Side-chain swaps in a minibinder against an OmpR/PhoB-type domain

The target was an OmpR/PhoB-type domain-containing protein, from a family known for DNA binding in bacterial gene regulation. The site was a largely helical surface, with an adjoining strand and loops, that mixed charged and hydrophobic side chains.

Target sequence: MEVTRQDEVLRLGQLEIRTGDGLVLAAGRALTLSVREFQLLCALVRREGGIVARHDLYRTVWGGELRDGDRSIDVYVHKLRVKLDTALPGWHHIHTHVGFGYRFNPEPQSTSHPFHTKETATQQDPGTTPGV

Starting sequence of the 94-residue binder: PPDLYEPGEGVLEAIERLSDEELRAYIRRLSELMREAERAGDRERQERYDRNFSRFLTVAMRRFFRARGVPNADNVGYVSDAATDAFIEEFLNQ

Here is the predicted structure of the unmutated complex.
Amino acid sequence: MEVTRQDEVLRLGQLEIRTGDGLVLAAGRALTLSVREFQLLCALVRREGGIVARHDLYRTVWGGELRDGDRSIDVYVHKLRVKLDTALPGWHHIHTHVGFGYRFNPEPQSTSHPFHTKETATQQDPGTTPGV
Amino acid sequence: PPDLYEPGEGVLEAIERLSDEELRAYIRRLSELMREAERAGDRERQERYDRNFSRFLTVAMRRFFRARGVPNADNVGYVSDAATDAFIEEFLNQ
């Protein structure tokens, strides 16, 4: 008998991830993710702060080869960031390493951090910091 | 218009007024700029462009979903995978 799902419970900052159950808790409350979003999150978290190449993330979640110009990974990372930042507004979770990939590492956010605003309040979007 | 690749006053309003074609152009160009900053080892510039990439992406996604009556259009993180895939194929691949 083979067990193919992972039965790990991962705790990172205020997130608890039960990989075998497909459950994510943010400060003790369930966070709803799609299948692709959950797989992407798990792929990032399992690297324990290491960078995961965009190609490897794509292969893990879609099962094929990432083509030039395909932005699927970046769009789904964006969706994940929005959900995580909304659920835990004092934290920054996913970091971009352009040319390499993405890294998961929850870090406390300063009040000036550009990614802390809700998507529906884009007028206070990170890109509107004062100055030139 | 203000430099939309850098943060500043009025930048959000300017991004929201861009056409779909202009949004696609900025998204493509920001990807190139992020790659250039990475090759130069300029992490601060890389992070600034990543923040702007996220802002352009949110505006483009929200507009695409609103125009099509997609549920949760104003909260793009909660839009379905099918709608997200449609955005990738129909907006970004143009």

All structures and effects on binding were computed, and none was measured. In each round, a script made swaps in the parent sequence, meaning the best design up to that point.

1. With V to I at position 76, binding was predicted to be on par with the parent sequence, which was kept. Both versions of this loop residue only grazed target H78 and K79. The pose shifted and binder D81 lost its salt bridge to target K79, suggesting that this bridge was dispensable.

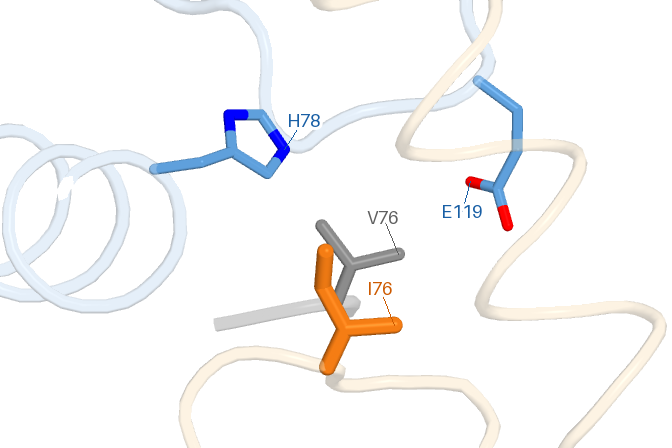
V to I at position 76 near target H78 and E119, with the old side chain gray, the new one orange and target residues blue. These views use one predicted model apiece and draw its polar contacts as dashes; the description keeps to bonds found in a majority of the models.

2. Swapping S to R at position 31 lowered predicted affinity sharply, and the swap was dropped. In helix 2, binder S31 had hydrogen-bonded to target R71, whereas the variant could not be placed reliably on the target. A long, positive side chain beside another arginine may have caused crowding and repulsion.

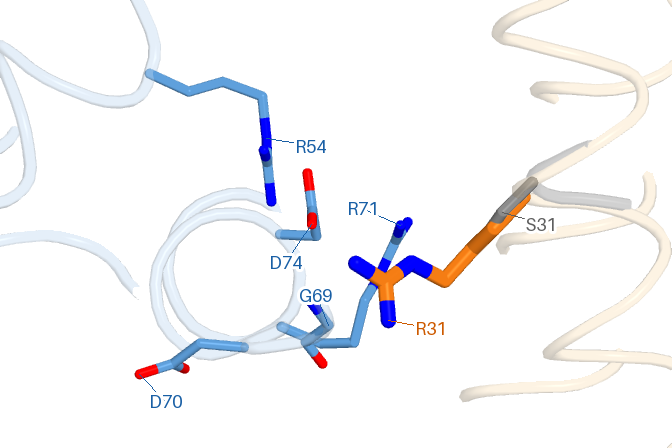
S to R at position 31, overlaid on the earlier pose, with target D70, R71 and D74.

3. As a result of V to I at position 79, predicted affinity was lost, and the parent sequence stood. This loop residue kept its backbone hydrogen bond to target K79, although the pose moved. The contacts did not explain the decline.

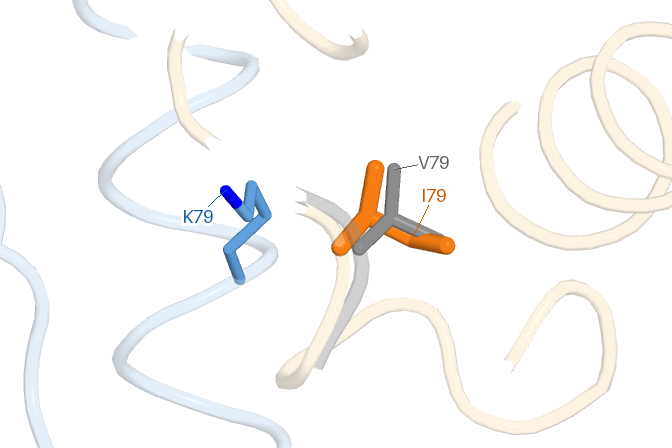
V to I at position 79 with target K79.

4. D to L at position 85 made the binder looser in the prediction and was rejected. Binder D85, in helix 4, had formed a salt bridge with target R36 and a hydrogen bond with Y76. Leucine could form neither, which probably accounted for the loss. In the shifted pose, binder E38 traded target V98 for H97, and binder S31 lost its bond to target R71.

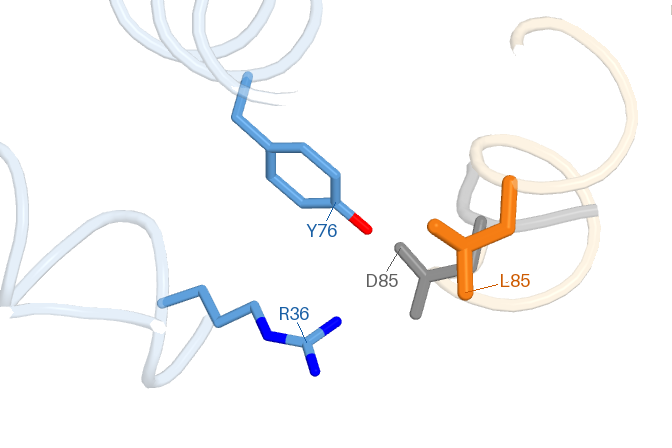
D to L at position 85 with target R36 and Y76.

5. S to R at position 31 was evaluated with V to I at position 79, and the resulting binder was predicted to be far looser than the parent sequence. No reliable pose remained to show the earlier bonds to target R71 and K79. The pair was discarded, and the result resembled that of the arginine alone.

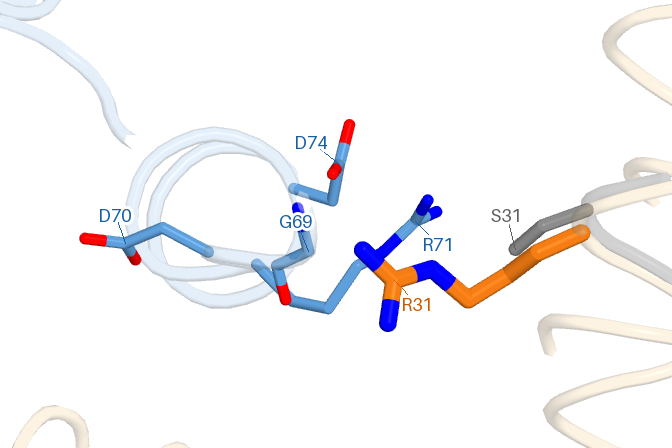
S to R at position 31, overlaid on the earlier pose, near target G69, D70, R71 and D74.

6. The variant with L to E at position 12 was expected to bind about as well as the parent sequence and was not retained. Neither side chain at this helix 1 position touched the target consistently. The pose shifted and binder E89 gained a salt bridge to target R67, without evident benefit.

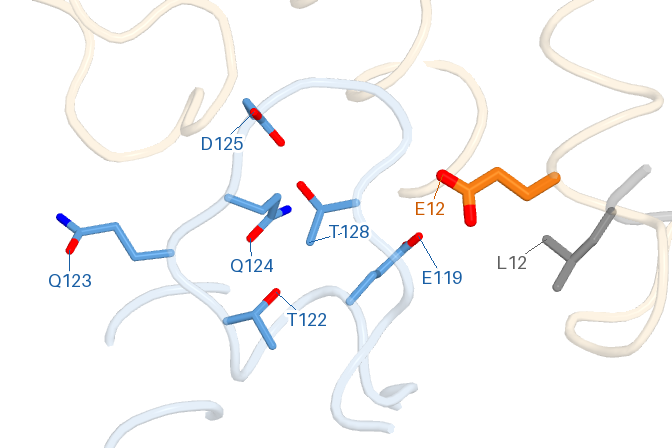
L to E at position 12 with target E119, Q123 and D125.

7. Together, R to H at position 43 and Y to P at position 78 greatly lowered predicted affinity, and both were dropped. Binder R43, in helix 3, had made no stable target contact, while binder Y78 had rested against target K83. The variant had no dependable pose. Proline may have distorted the loop, whose backbone bonded to the target on either side, but it was not tested alone.

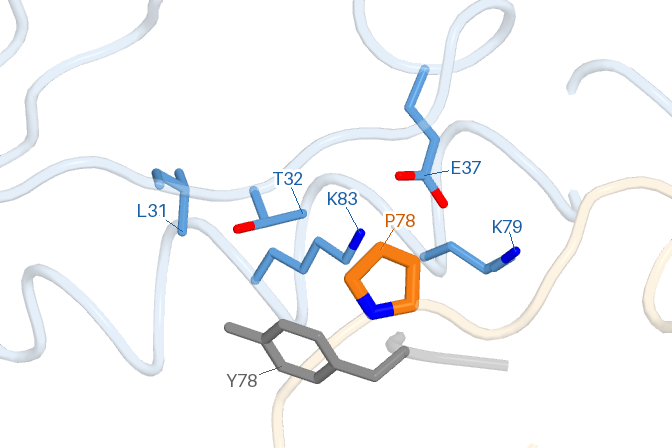
Y to P at position 78, overlaid on the earlier pose, near target K79 and K83.

8. After R to E at position 51, computed affinity fell, and the parent sequence was kept. Binder R51, in helix 3, had lain against target P126, whereas glutamate only brushed F115 in an altered pose. Binder D81 also lost its bridge to target K79, but that had been tolerated in round 1. Lost packing or the reversed charge seemed a likelier cause.

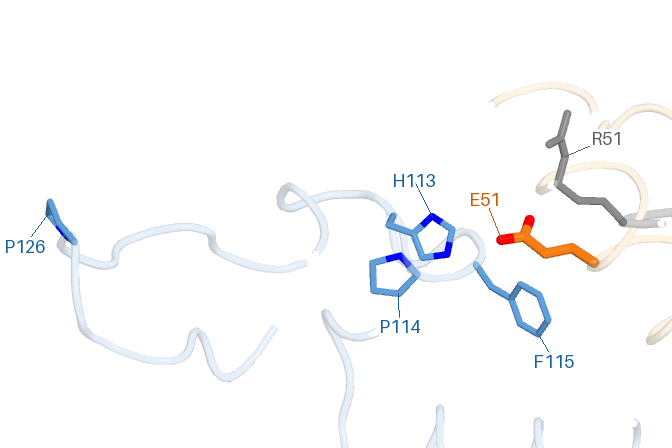
R to E at position 51 with target H113, F115 and P126.

9. R to L at position 55, with R to Q at position 62, left the binder neither tighter nor looser in the prediction, and neither was kept. In helix 3, binder R55 had skimmed target D125 and G127, and leucine instead settled against F115. Position 62 made no lasting contact in either form. The new hydrophobic contact brought no apparent net gain.

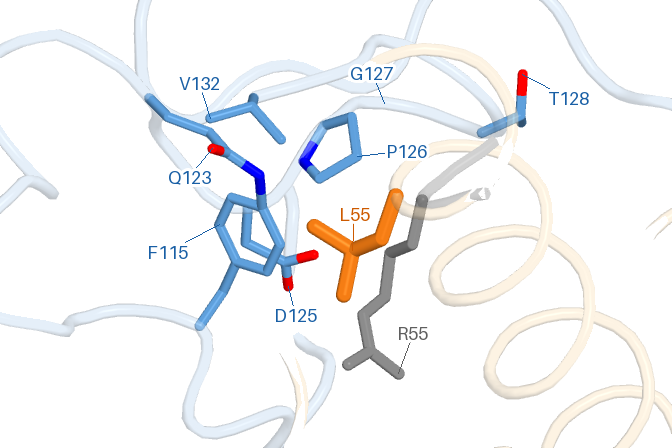
R to L at position 55 with target F115, D125 and G127.

10. When F to M at position 53 was evaluated, the binder was modelled as about equally tight, so the parent sequence stood. The phenylalanine in helix 3 had packed against target R71, which methionine scarcely reached. That aromatic packing appeared to be nonessential.

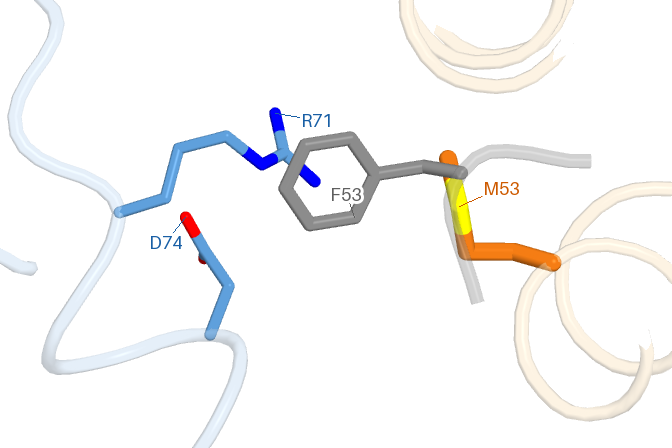
F to M at position 53 with target R71 and D74.

11. The variant with D to T at position 74 showed predicted binding level with the parent sequence and was set aside. This loop position had no persistent target contact before or after, which probably explained why removing its charge mattered little.

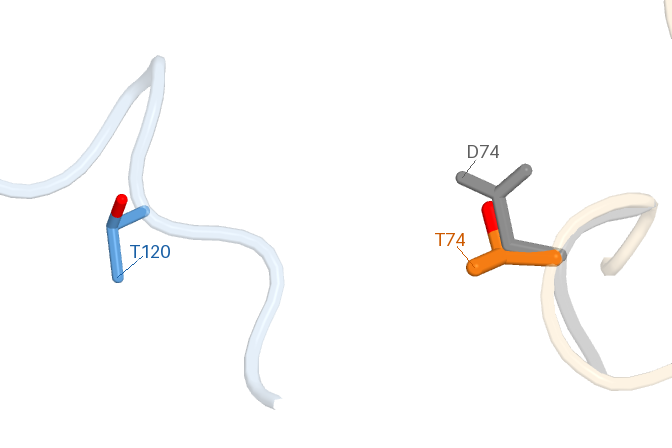
D to T at position 74 with target T120.

12. E to S at position 38 and F to Y at position 53 together raised predicted affinity, and this variant became the parent sequence. In helix 2, binder E38 had lain against target V98 and F100, and serine retained only V98. Binder Y53 hydrogen-bonded to target R71, where phenylalanine had simply packed. Removing a charge from a hydrophobic patch and adding a polar bond were both plausible benefits, but neither swap was isolated.

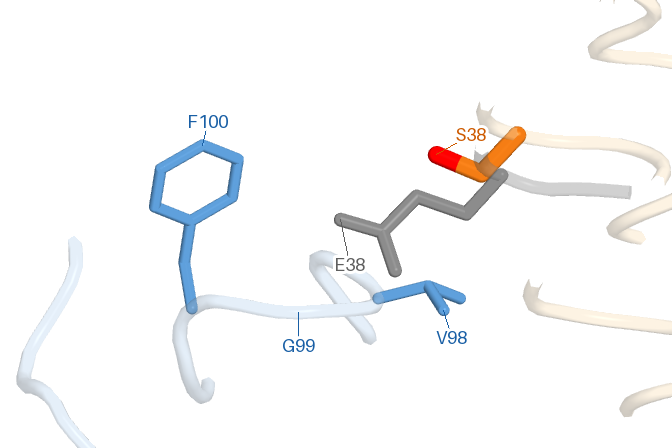
E to S at position 38 with target V98, G99 and F100.

13. With Q to Y at position 46 and D to Q at position 81, much predicted affinity was lost, and both were rejected. Binder position 46, in helix 3, moved its packing from target V98 to T96. In helix 4, binder Q81 kept the hydrogen bond to target S34 and shed a like-charge pairing with E37, but lost the salt bridge to K79 and the backbone bond to Y76. Either swap could have been responsible.

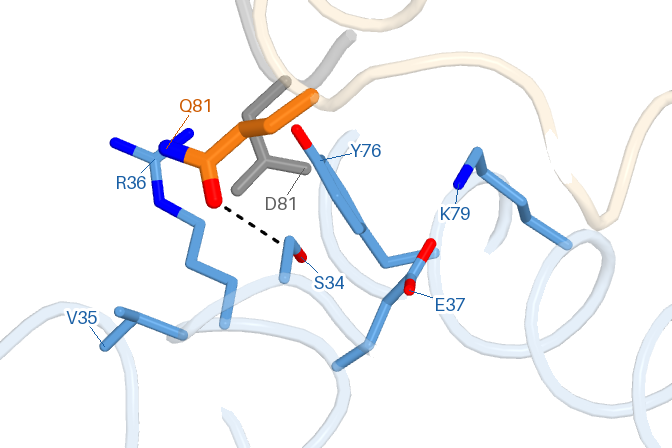
D to Q at position 81 with target S34, R36, E37, Y76 and K79.

14. L to Y at position 12, combined with I to Y at position 88, gave a binder predicted to be looser, and the pair was dropped. Position 12 again had no stable contact. Binder I88, in helix 4, had nestled against target S72, V75 and Y76. Tyrosine there lost Y76 and reached R71, bonding to its backbone. The larger ring may have fitted poorly, although it was not tested separately.

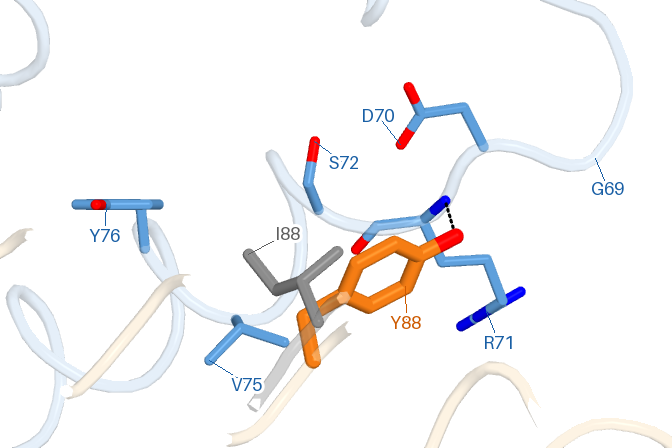
I to Y at position 88 with target R71, S72, V75 and Y76.

15. M to L at position 61 was evaluated with N to H at position 75, and the result was a far looser binder by computation. Binder M61, in helix 3, had packed against target V75 and K79, whereas leucine only grazed V75 and H78. Loop position 75 of the binder made no steady contact either way, and binder D50 lost its salt bridge to target R81. Branched leucine may have lacked methionine's reach, but the effects could not be separated. Neither swap was kept.

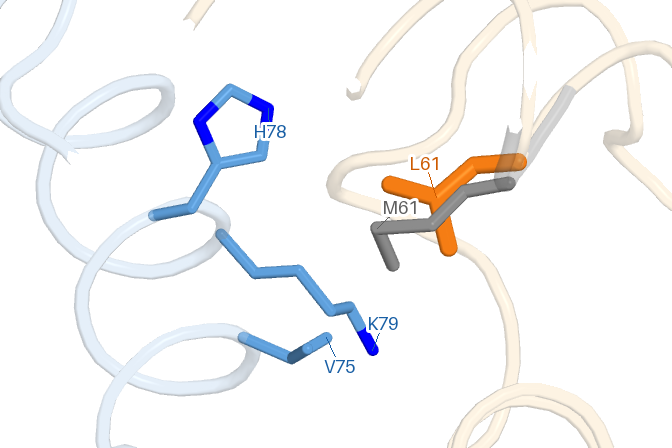
M to L at position 61 with target V75, H78 and K79.

16. The variant with S to G at position 54 was expected to bind more strongly and became the parent sequence. The serine in helix 3 had made only slight contact with target H78, whereas glycine formed a backbone hydrogen bond to it. Removing the side chain probably let the helix approach the histidine more closely.

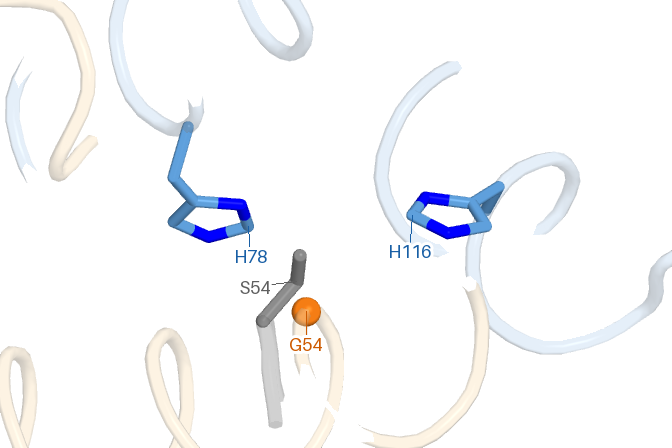
S to G at position 54 with target H78 and H116.

17. Swapping R to Y at position 62 kept predicted affinity essentially unchanged, and the swap was not retained. Binder R62 had just brushed target E119, and tyrosine found no stable partner. As in round 9, the position appeared peripheral.

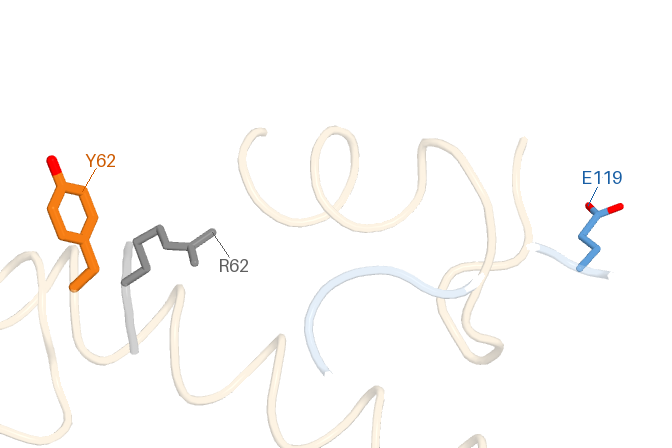
R to Y at position 62 with target E119.

18. Following Q to A at position 46 and D to F at position 85, predicted affinity dropped steeply, and the parent sequence stood. Binder Q46 had bonded to the backbone of target T96 and packed against V98, while alanine retained only a faint V98 contact. Binder F85 met target W62 but gave up the bonds to R36 and Y76. The result agreed with round 4, although both swaps could have contributed.

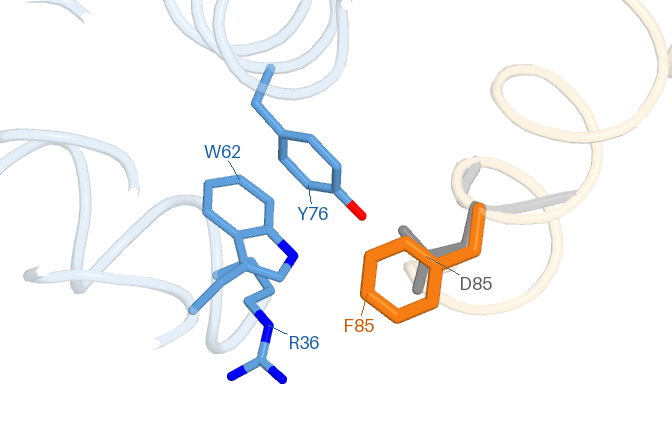
D to F at position 85, with the old binder overlaid on the new pose, near target R36, W62 and Y76.

19. S to R at position 31, with G to A at position 77, made the binder much looser in the prediction, and both were discarded. Binder S31 had by then only grazed target R71, and arginine found no stable contact. Alanine lost the backbone bond from loop residue G77 to target K83, and binder L92 came away from target R71. Since the arginine had been damaging alone, the cost of alanine remained uncertain.

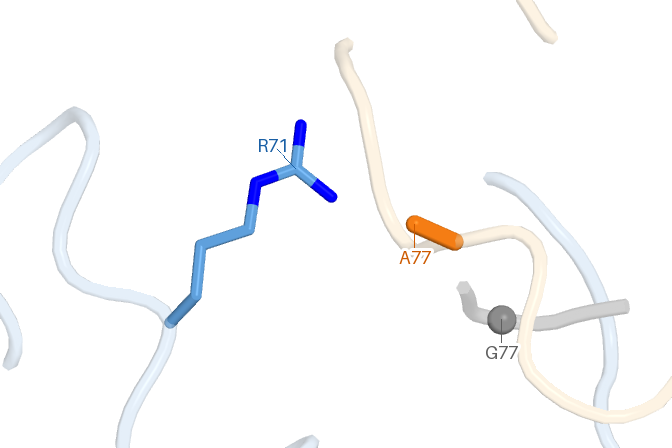
G to A at position 77, with the old binder overlaid on the new pose, and target R71.

The best design came from round 16 and carried E to S at position 38, F to Y at position 53 and S to G at position 54. It was predicted to bind far better than the start, with a confidently modelled interface, although the bond from binder Y53 to target R71 was not among its final contacts.

Final sequence: PPDLYEPGEGVLEAIERLSDEELRAYIRRLSELMREASRAGDRERQERYDRNYGRFLTVAMRRFFRARGVPNADNVGYVSDAATDAFIEEFLNQ

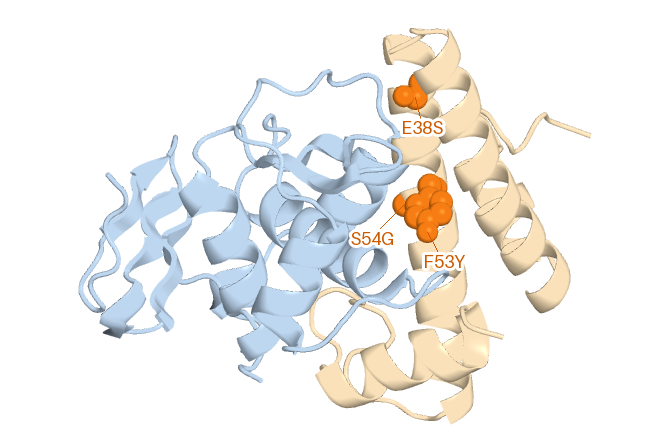
The final complex, with the target pale blue, the binder pale orange and side chains differing from the start shown as orange spheres.

The predictions favored a close fit along the target helix bearing V75, Y76, H78 and K79. On the binder, this meant glycine at 54 and T58 bonding to target H78, with hydrophobic L57, M61 and I88 packed alongside. Acidic binder residues D85 and D50 paired with target R36 and R81, respectively, while binder D81 bonded to target S34 and Y76. Binder Q46 and S38 lay against target V98, and the serine was favored jointly with binder Y53. The binder's G77, Y78 and V79 loop held target K79 and K83, largely through its backbone.

The predictions argued against arginine at binder position 31, glutamate at 51, isoleucine at 79 and hydrophobic replacements at 85. Swaps at 46, 61, 77, 78, 81 and 88 were disfavored only in combinations, so those cautions were less certain. Binder positions 12, 55, 62, 74 and 76 tolerated some change but offered no predicted gain.